The binder covers a surface of a TerB family tellurite resistance protein from unclassified Bacteroidales, centred on the target's last helix and the loop leading into it. Hydrophobic side chains lie exposed there, with acidic residues nearby. All structures and binding effects described here come from computed predictions, not from experiments.

Target sequence: MEDYILREIDRIGELLLKIARKLGLLDGDTPDYSLADVKGEFDRESLPFDLETVLSQENPVWYLVATAGLSDHALESFIEILFHSDLAEDRKAALLKDALAYLDGKGYFSIQLHSLVSD

Starting binder, a 72-residue minibinder: SRREIRKMERLLERLKDLVLARLKAQGDPKKMEEVLAVHERFMARARAAEVKQLSRIKKEYVAALEEIVNRN

The two are predicted to dock like this:
Amino acid sequence: MEDYILREIDRIGELLLKIARKLGLLDGDTPDYSLADVKGEFDRESLPFDLETVLSQENPVWYLVATAGLSDHALESFIEILFHSDLAEDRKAALLKDALAYLDGKGYFSIQLHSLVSD
Amino acid sequence: SRREIRKMERLLERLKDLVLARLKAQGDPKKMEEVLAVHERFMARARAAEVKQLSRIKKEYVAALEEIVNRN
């Protein structure tokens, strides 16, 4: 009833989970993929945003939520996919910081993203 | 290996402490009890797990805590 409507609404989130599975992120092993692999999967799934465009933004997190319309869970998936790529470590830290700040600001406490903060 | 299990235990402990601090600041002892119950169950699972199961255990733990913390 409402379940299939909710799935239709968060299609970007579903596509990002599909991509995470294909890249091996959801397996028990350490994933080994590059930013180019991520771009290839994003292009293959016809996501409504271009990875280079997102990463060129002054605030990529704001672009994703305000322009691309990512749900909270889709944002979490996007950040985790990039976190396990070969993106520069300072870029990963900035994305993580910005995503946590955004989610905290709307009252959503993301344990998933906090789990990525260094040991 | 045993090192990976100890790393997972430390991660789960850190996440529990972080969540409990937030719930204490909100004054929500019922949610704190729920978190502790979930935490005990998942720590037992992690200690008994094979390394290949740890990723799934982490995901389920995160989902369980997020449901509690973000519930209305």

The binder meets the target with its first and third helices. Its Leu15, Val19, Val62 and Leu65 gather around target Ile111, while its Val19, Arg22 and Val69 touch target Phe109. Binder Arg22 also forms a salt bridge with target Asp104. Each design is made from, and compared with, the best design so far.

## Design 1: Lys58 and Asn70

Changing Lys58 to Tyr and Asn70 to Val, both in the third helix, is expected to hurt greatly. The original side chains hydrogen-bond to target Ser115 and the backbone of target Phe109, respectively. Losing those bonds may matter, but the variant cannot be placed reliably, and neither change can be blamed alone.

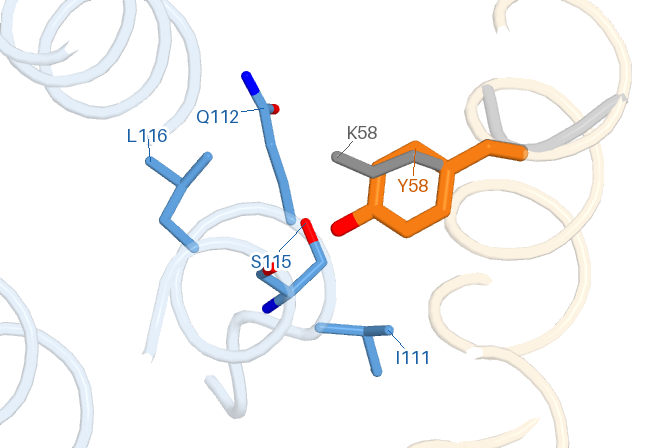
Lys58 (gray) to Tyr (orange), overlaid on the earlier pose, with target Ile111, Gln112, Ser115 and Leu116 in blue. Only one of the repeated predictions is pictured each time, with dashes for its possible hydrogen bonds; the text follows the consensus of the predictions, so the two can differ.

## Design 2: Val19

Val19 to Ala, in the first helix, is expected to help, and is carried forward. Valine rests against target Phe109 and Ile111, whereas alanine only grazes Ile111. Binder Leu11 and Leu15 lose contacts, but Leu18 reaches target Ser115 and binder Ser55 bonds to the backbone of target Leu26. A smaller side chain may let the helices settle more favorably.

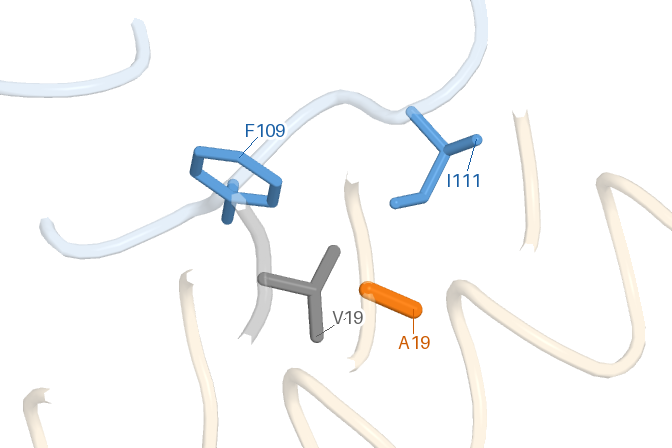
Val19 to Ala, beside target Phe109 and Ile111.

## Design 3: Arg22 and Asn70

Together, Arg22 to Val and Asn70 to His are expected to hurt. Valine still touches target Phe109, but histidine gives up asparagine's bond to that residue's backbone and finds no lasting partner. The binder also shifts, so the cost cannot be assigned to one contact.

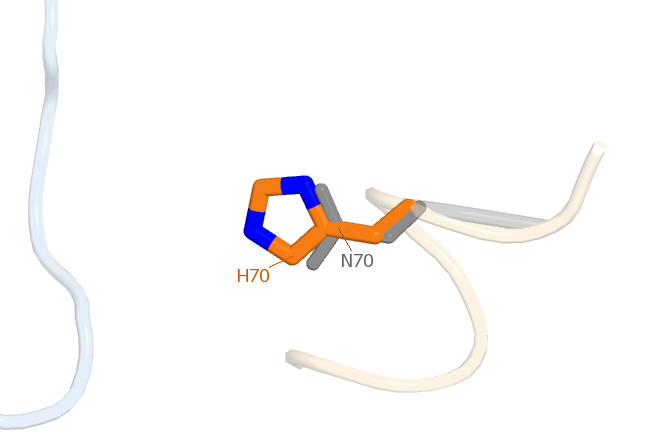
Asn70 to His, with the earlier binder overlaid on the new pose.

## Design 4: Leu18

Leu18 to Ser is expected to hurt badly. This first-helix leucine lies against target His114 and Ser115, which serine scarcely reaches. The site probably needs enough nonpolar bulk to fill the space between the chains.

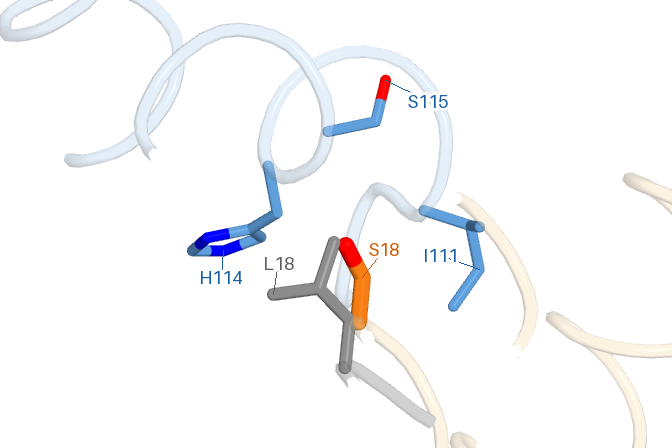
Leu18 to Ser, with target Ile111, His114 and Ser115.

## Design 5: Asn70

Changing Asn70 to Ile is expected to make little difference, so asparagine stays. Contacts with target Tyr108 and Phe109, including the backbone hydrogen bond, give way to packing against target Ile111 as the binder shifts. New contacts here and along the first helix may offset the losses.

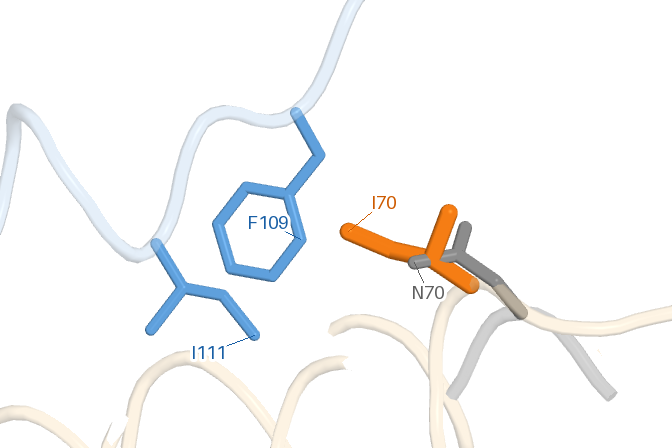
Asn70 to Ile, overlaid in the new pose near target Phe109 and Ile111.

## Design 6: Ser55

In the third helix, Ser55 to Phe is expected to hurt. Serine touches target Leu26 and Asp27 and bonds to the Leu26 backbone. Phenylalanine lies against target Leu25, Leu26 and Gly28, but its ring cannot make that bond, and the packing apparently fails to compensate.

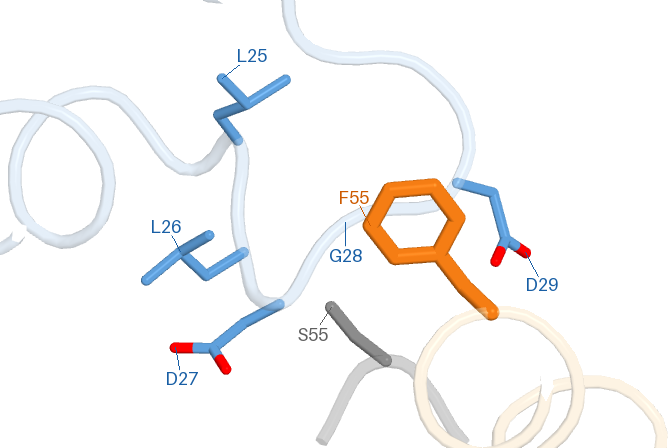
Ser55 to Phe, along the target loop from Leu25 to Asp29.

## Design 7: Ser55

Ser55 to Asp is expected to hurt severely. Aspartate loses the bond to target Leu26 and only brushes target Gly28 and Thr30. It cannot donate a hydrogen bond as serine does, and its negative charge probably suits this already acidic loop poorly.

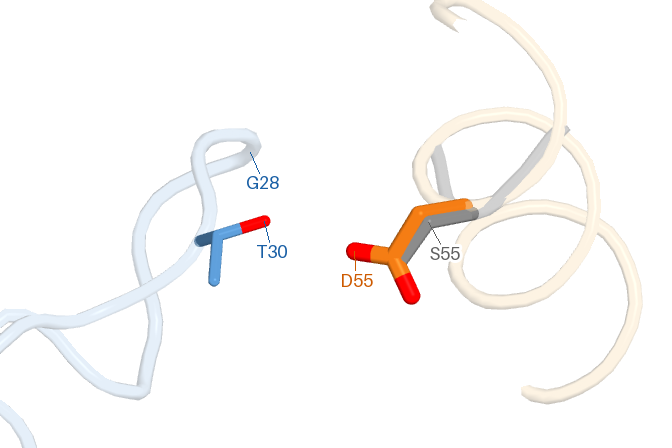
Ser55 to Asp, overlaid in the new pose near target Gly28 and Thr30.

## Design 8: Lys59

Lys59 to Arg, one turn along the helix, is expected to help, and is kept. Lysine has no stable partner, while arginine rests on target Leu26 and bonds to its backbone. Its broad guanidinium group offers several hydrogen-bond donors, and the new contacts seem to outweigh the nearby positive charge of target Arg21.

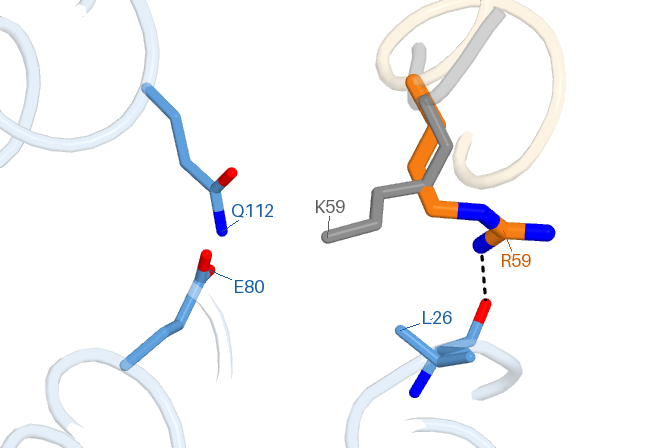
Lys59 to Arg, with target Leu26, Glu80 and Gln112.

## Design 9: Ser55 and Glu66

Pairing Ser55 to Leu with Glu66 to His is expected to hurt greatly. Leucine touches target Gly28 but lacks serine's hydrogen bond. Histidine removes a like-charge pairing with target Glu76, yet forfeits glutamate's bonds to target Tyr108 and the backbone of Ile111 and Gln112. The binder shifts, and either change could be responsible.

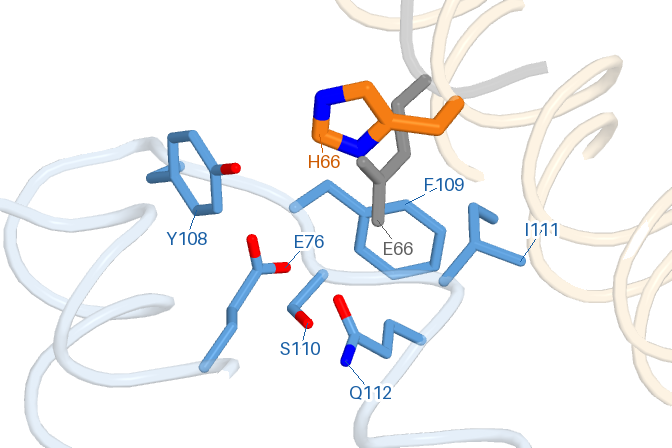
Glu66 to His, with target Glu76 and Tyr108 through Gln112.

## Design 10: Ser55

Ser55 to Tyr is expected to hurt. Tyrosine leans on target Leu26 without bonding to its backbone, and binder Arg59 loses its hold on that residue too. The ring may be displacing a useful neighbor.

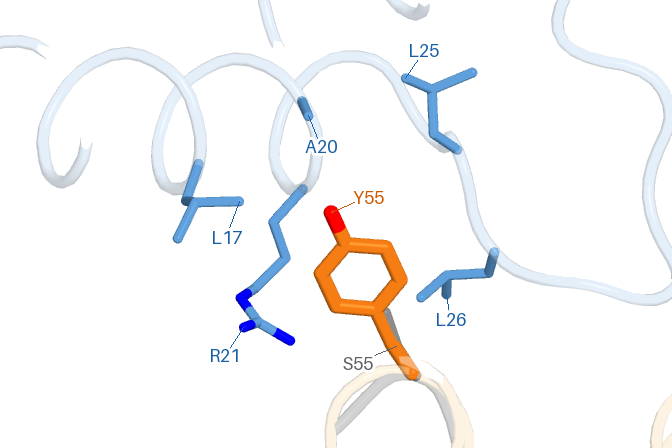
Ser55 to Tyr, overlaid in the new pose near target Leu17, Arg21, Leu25 and Leu26.

## Design 11: Arg22 and Val62

The combination of Arg22 to Ile and Val62 to Ile is expected to hurt. Position 22 still touches target Phe109, position 62 still touches target Ile111 and Gln112, and binder Arg59 even gains a salt bridge to target Glu80. The contacts do not explain this result.

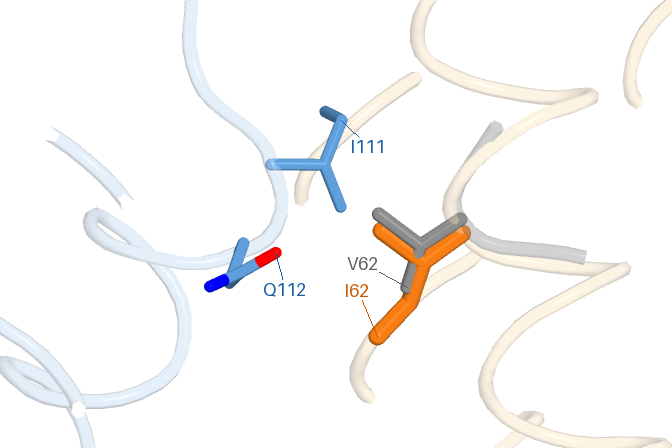
Val62 to Ile, beside target Ile111 and Gln112.

## Design 12: Ser55 and Val69

Ser55 to Tyr together with Val69 to Tyr is expected to help, and both are carried forward. The binder shifts, laying Tyr55 along target Gly28 through Pro31, while binder Tyr69 keeps valine's contact with target Phe109. Binder Arg10 gains a salt bridge to target Asp119. Only Tyr69 separates this design from design 10, so its larger aromatic side chain may favor a pose that accommodates Tyr55.

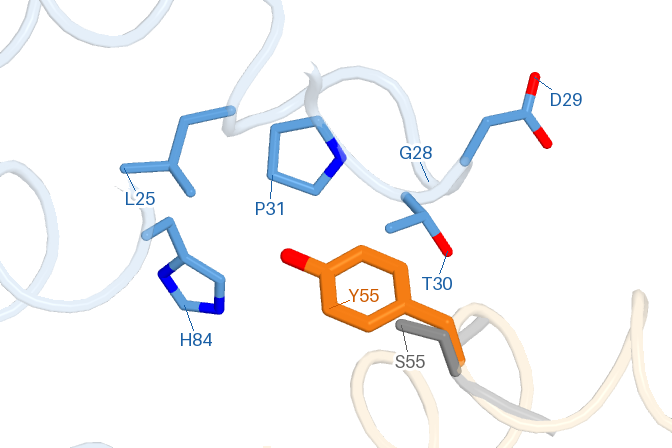
Ser55 to Tyr, overlaid in the new pose with target Leu25, Gly28 through Pro31, and His84.

## Design 13: Tyr55

Changing Tyr55 to Thr is expected to hurt. Threonine only skims target Gly28 and Thr30, and binder Arg56 and Arg59 lose their salt bridges to target Asp29 and Glu80. In this pose, the ring appears to steady the binder against the loop.

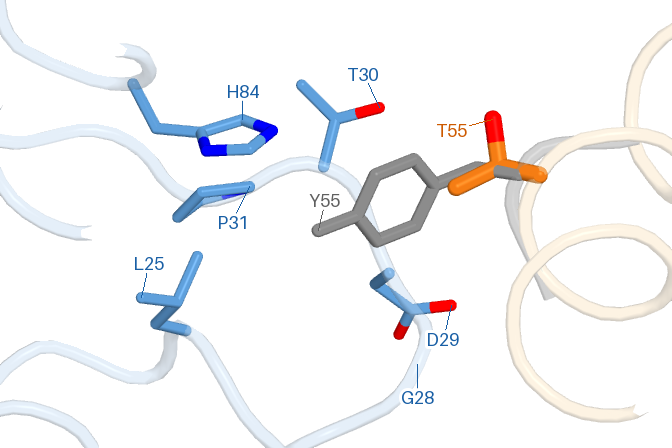
Tyr55 to Thr, with target Leu25, Gly28 through Pro31, and His84.

## Design 14: Arg56

Arg56 to Ala is expected to leave binding much the same, and is not adopted. Alanine keeps the contact with target Gly28 but loses the salt bridge to target Asp29. That bridge may be worth little, or a new bond from binder Tyr55 to the backbone of target Leu25 may compensate.

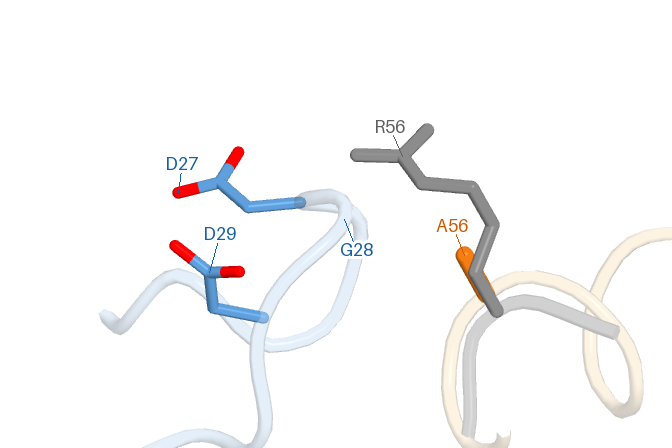
Arg56 to Ala, beside target Asp27, Gly28 and Asp29.

## Design 15: Arg14 and Tyr69

Made together, Arg14 to Phe and Tyr69 to Ser are expected to hurt badly. Phenylalanine cannot replace arginine's bonds to the backbone of target His114 and Val117, and serine loses the packing against target Phe109. Binder Arg22 also loses its bridge to target Asp104. Either change could carry the cost.

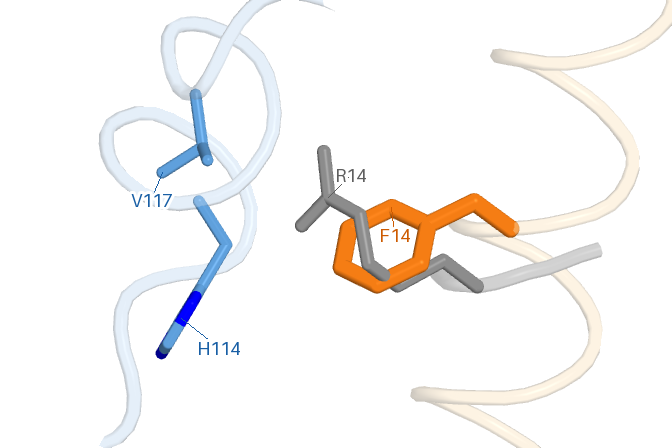
Arg14 to Phe, with target His114 and Val117.

## Design 16: Leu15

Leu15 to Glu, in the first helix, is expected to hurt severely. Leucine sits against target His114 and Ser115, whereas the variant has no dependable placement. Burying a charge there probably costs too much, since it must shed its surrounding water.

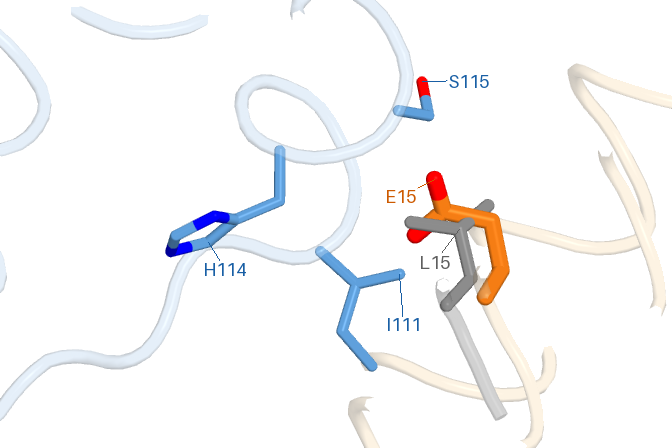
Leu15 to Glu, with target Ile111, His114 and Ser115.

## Design 17: Leu11 and Arg56

Combining Leu11 to Ser with Arg56 to Phe is expected to hurt. Serine nearly loses contact with target Ser115, while phenylalanine touches target Gly28 but cannot pair with Asp29. Since design 14 tolerates losing that bridge, Ser11 is a plausible cause, though it is not tested alone.

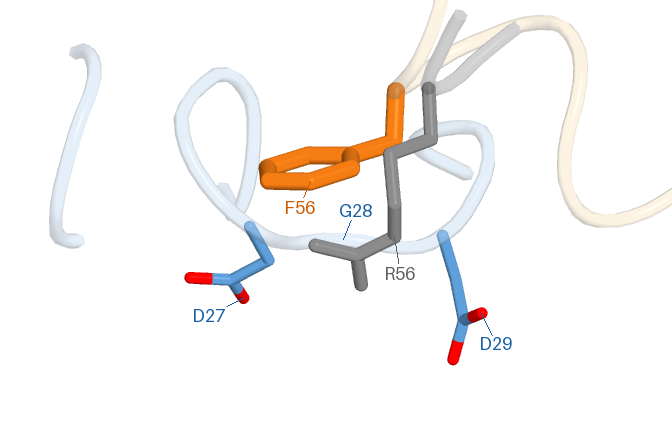
Arg56 to Phe, beside target Asp27, Gly28 and Asp29.

## Design 18: Leu15

Leu15 to Lys is expected to hurt greatly. The binder adopts a different pose, with lysine touching target Ile111 and bonding to target Ser115 in place of leucine's packing. Both charges fare poorly here, suggesting a need for a nonpolar side chain.

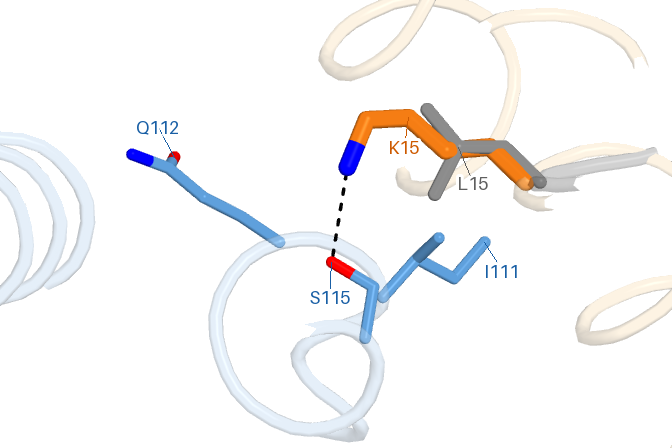
Leu15 to Lys, overlaid in the new pose near target Ile111, Gln112 and Ser115.

## Design 19: Arg59

Little effect is expected from Arg59 to Leu, so arginine remains. Leucine exchanges the salt bridge with target Glu80 for hydrophobic contact with target Leu26, apparently an even trade.

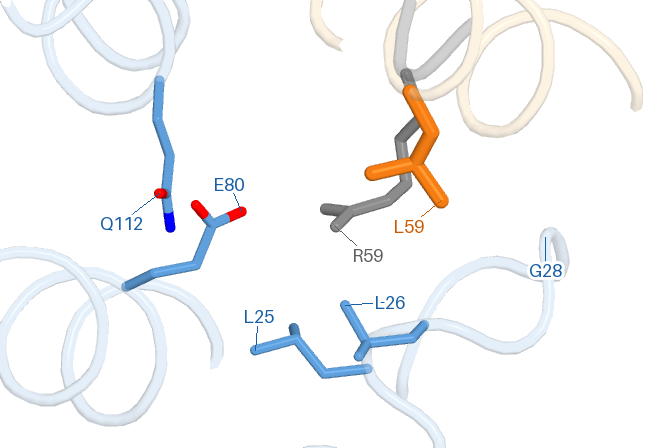
Arg59 to Leu, with target Leu25, Leu26, Gly28, Glu80 and Gln112.

## The resulting binder

Design 12 is the best overall and is predicted to bind far better than the start. It carries Val19 to Ala, Ser55 to Tyr, Lys59 to Arg and Val69 to Tyr.

Final sequence: SRREIRKMERLLERLKDLALARLKAQGDPKKMEEVLAVHERFMARARAAEVKQLYRIKREYVAALEEIYNRN

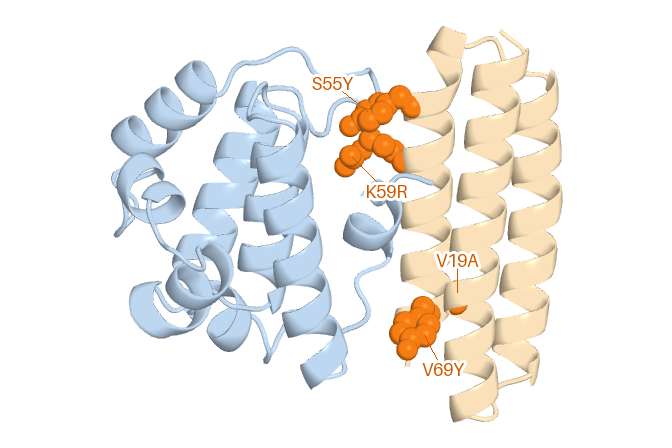
The final complex, with the target pale blue, the binder pale orange and the changed side chains as orange spheres.

## What this target wants

The predictions favor a nonpolar core. Binder Leu11, Leu15 and Leu18 cover target His114 and Ser115, while binder Val62 and Leu65 cover target Ile111. Alanine is preferred to valine at binder position 19. Tyrosines at 55 and 69 are favored as a pair, one along the target's Gly28 to Pro31 loop and the other against its Phe109.

Around this core, binder Arg14 bonds to the target backbone, and Arg10, Arg22, Arg56 and Arg59 meet acidic target residues. The last two appear negotiable, accepting alanine and leucine respectively.

The predictions argue against a charge at binder position 15, serine at 18, aspartate at 55, or a ring at 55 without Tyr69. Replacing Arg14, Arg22 or Glu66 also looks risky, although that evidence comes only from paired changes.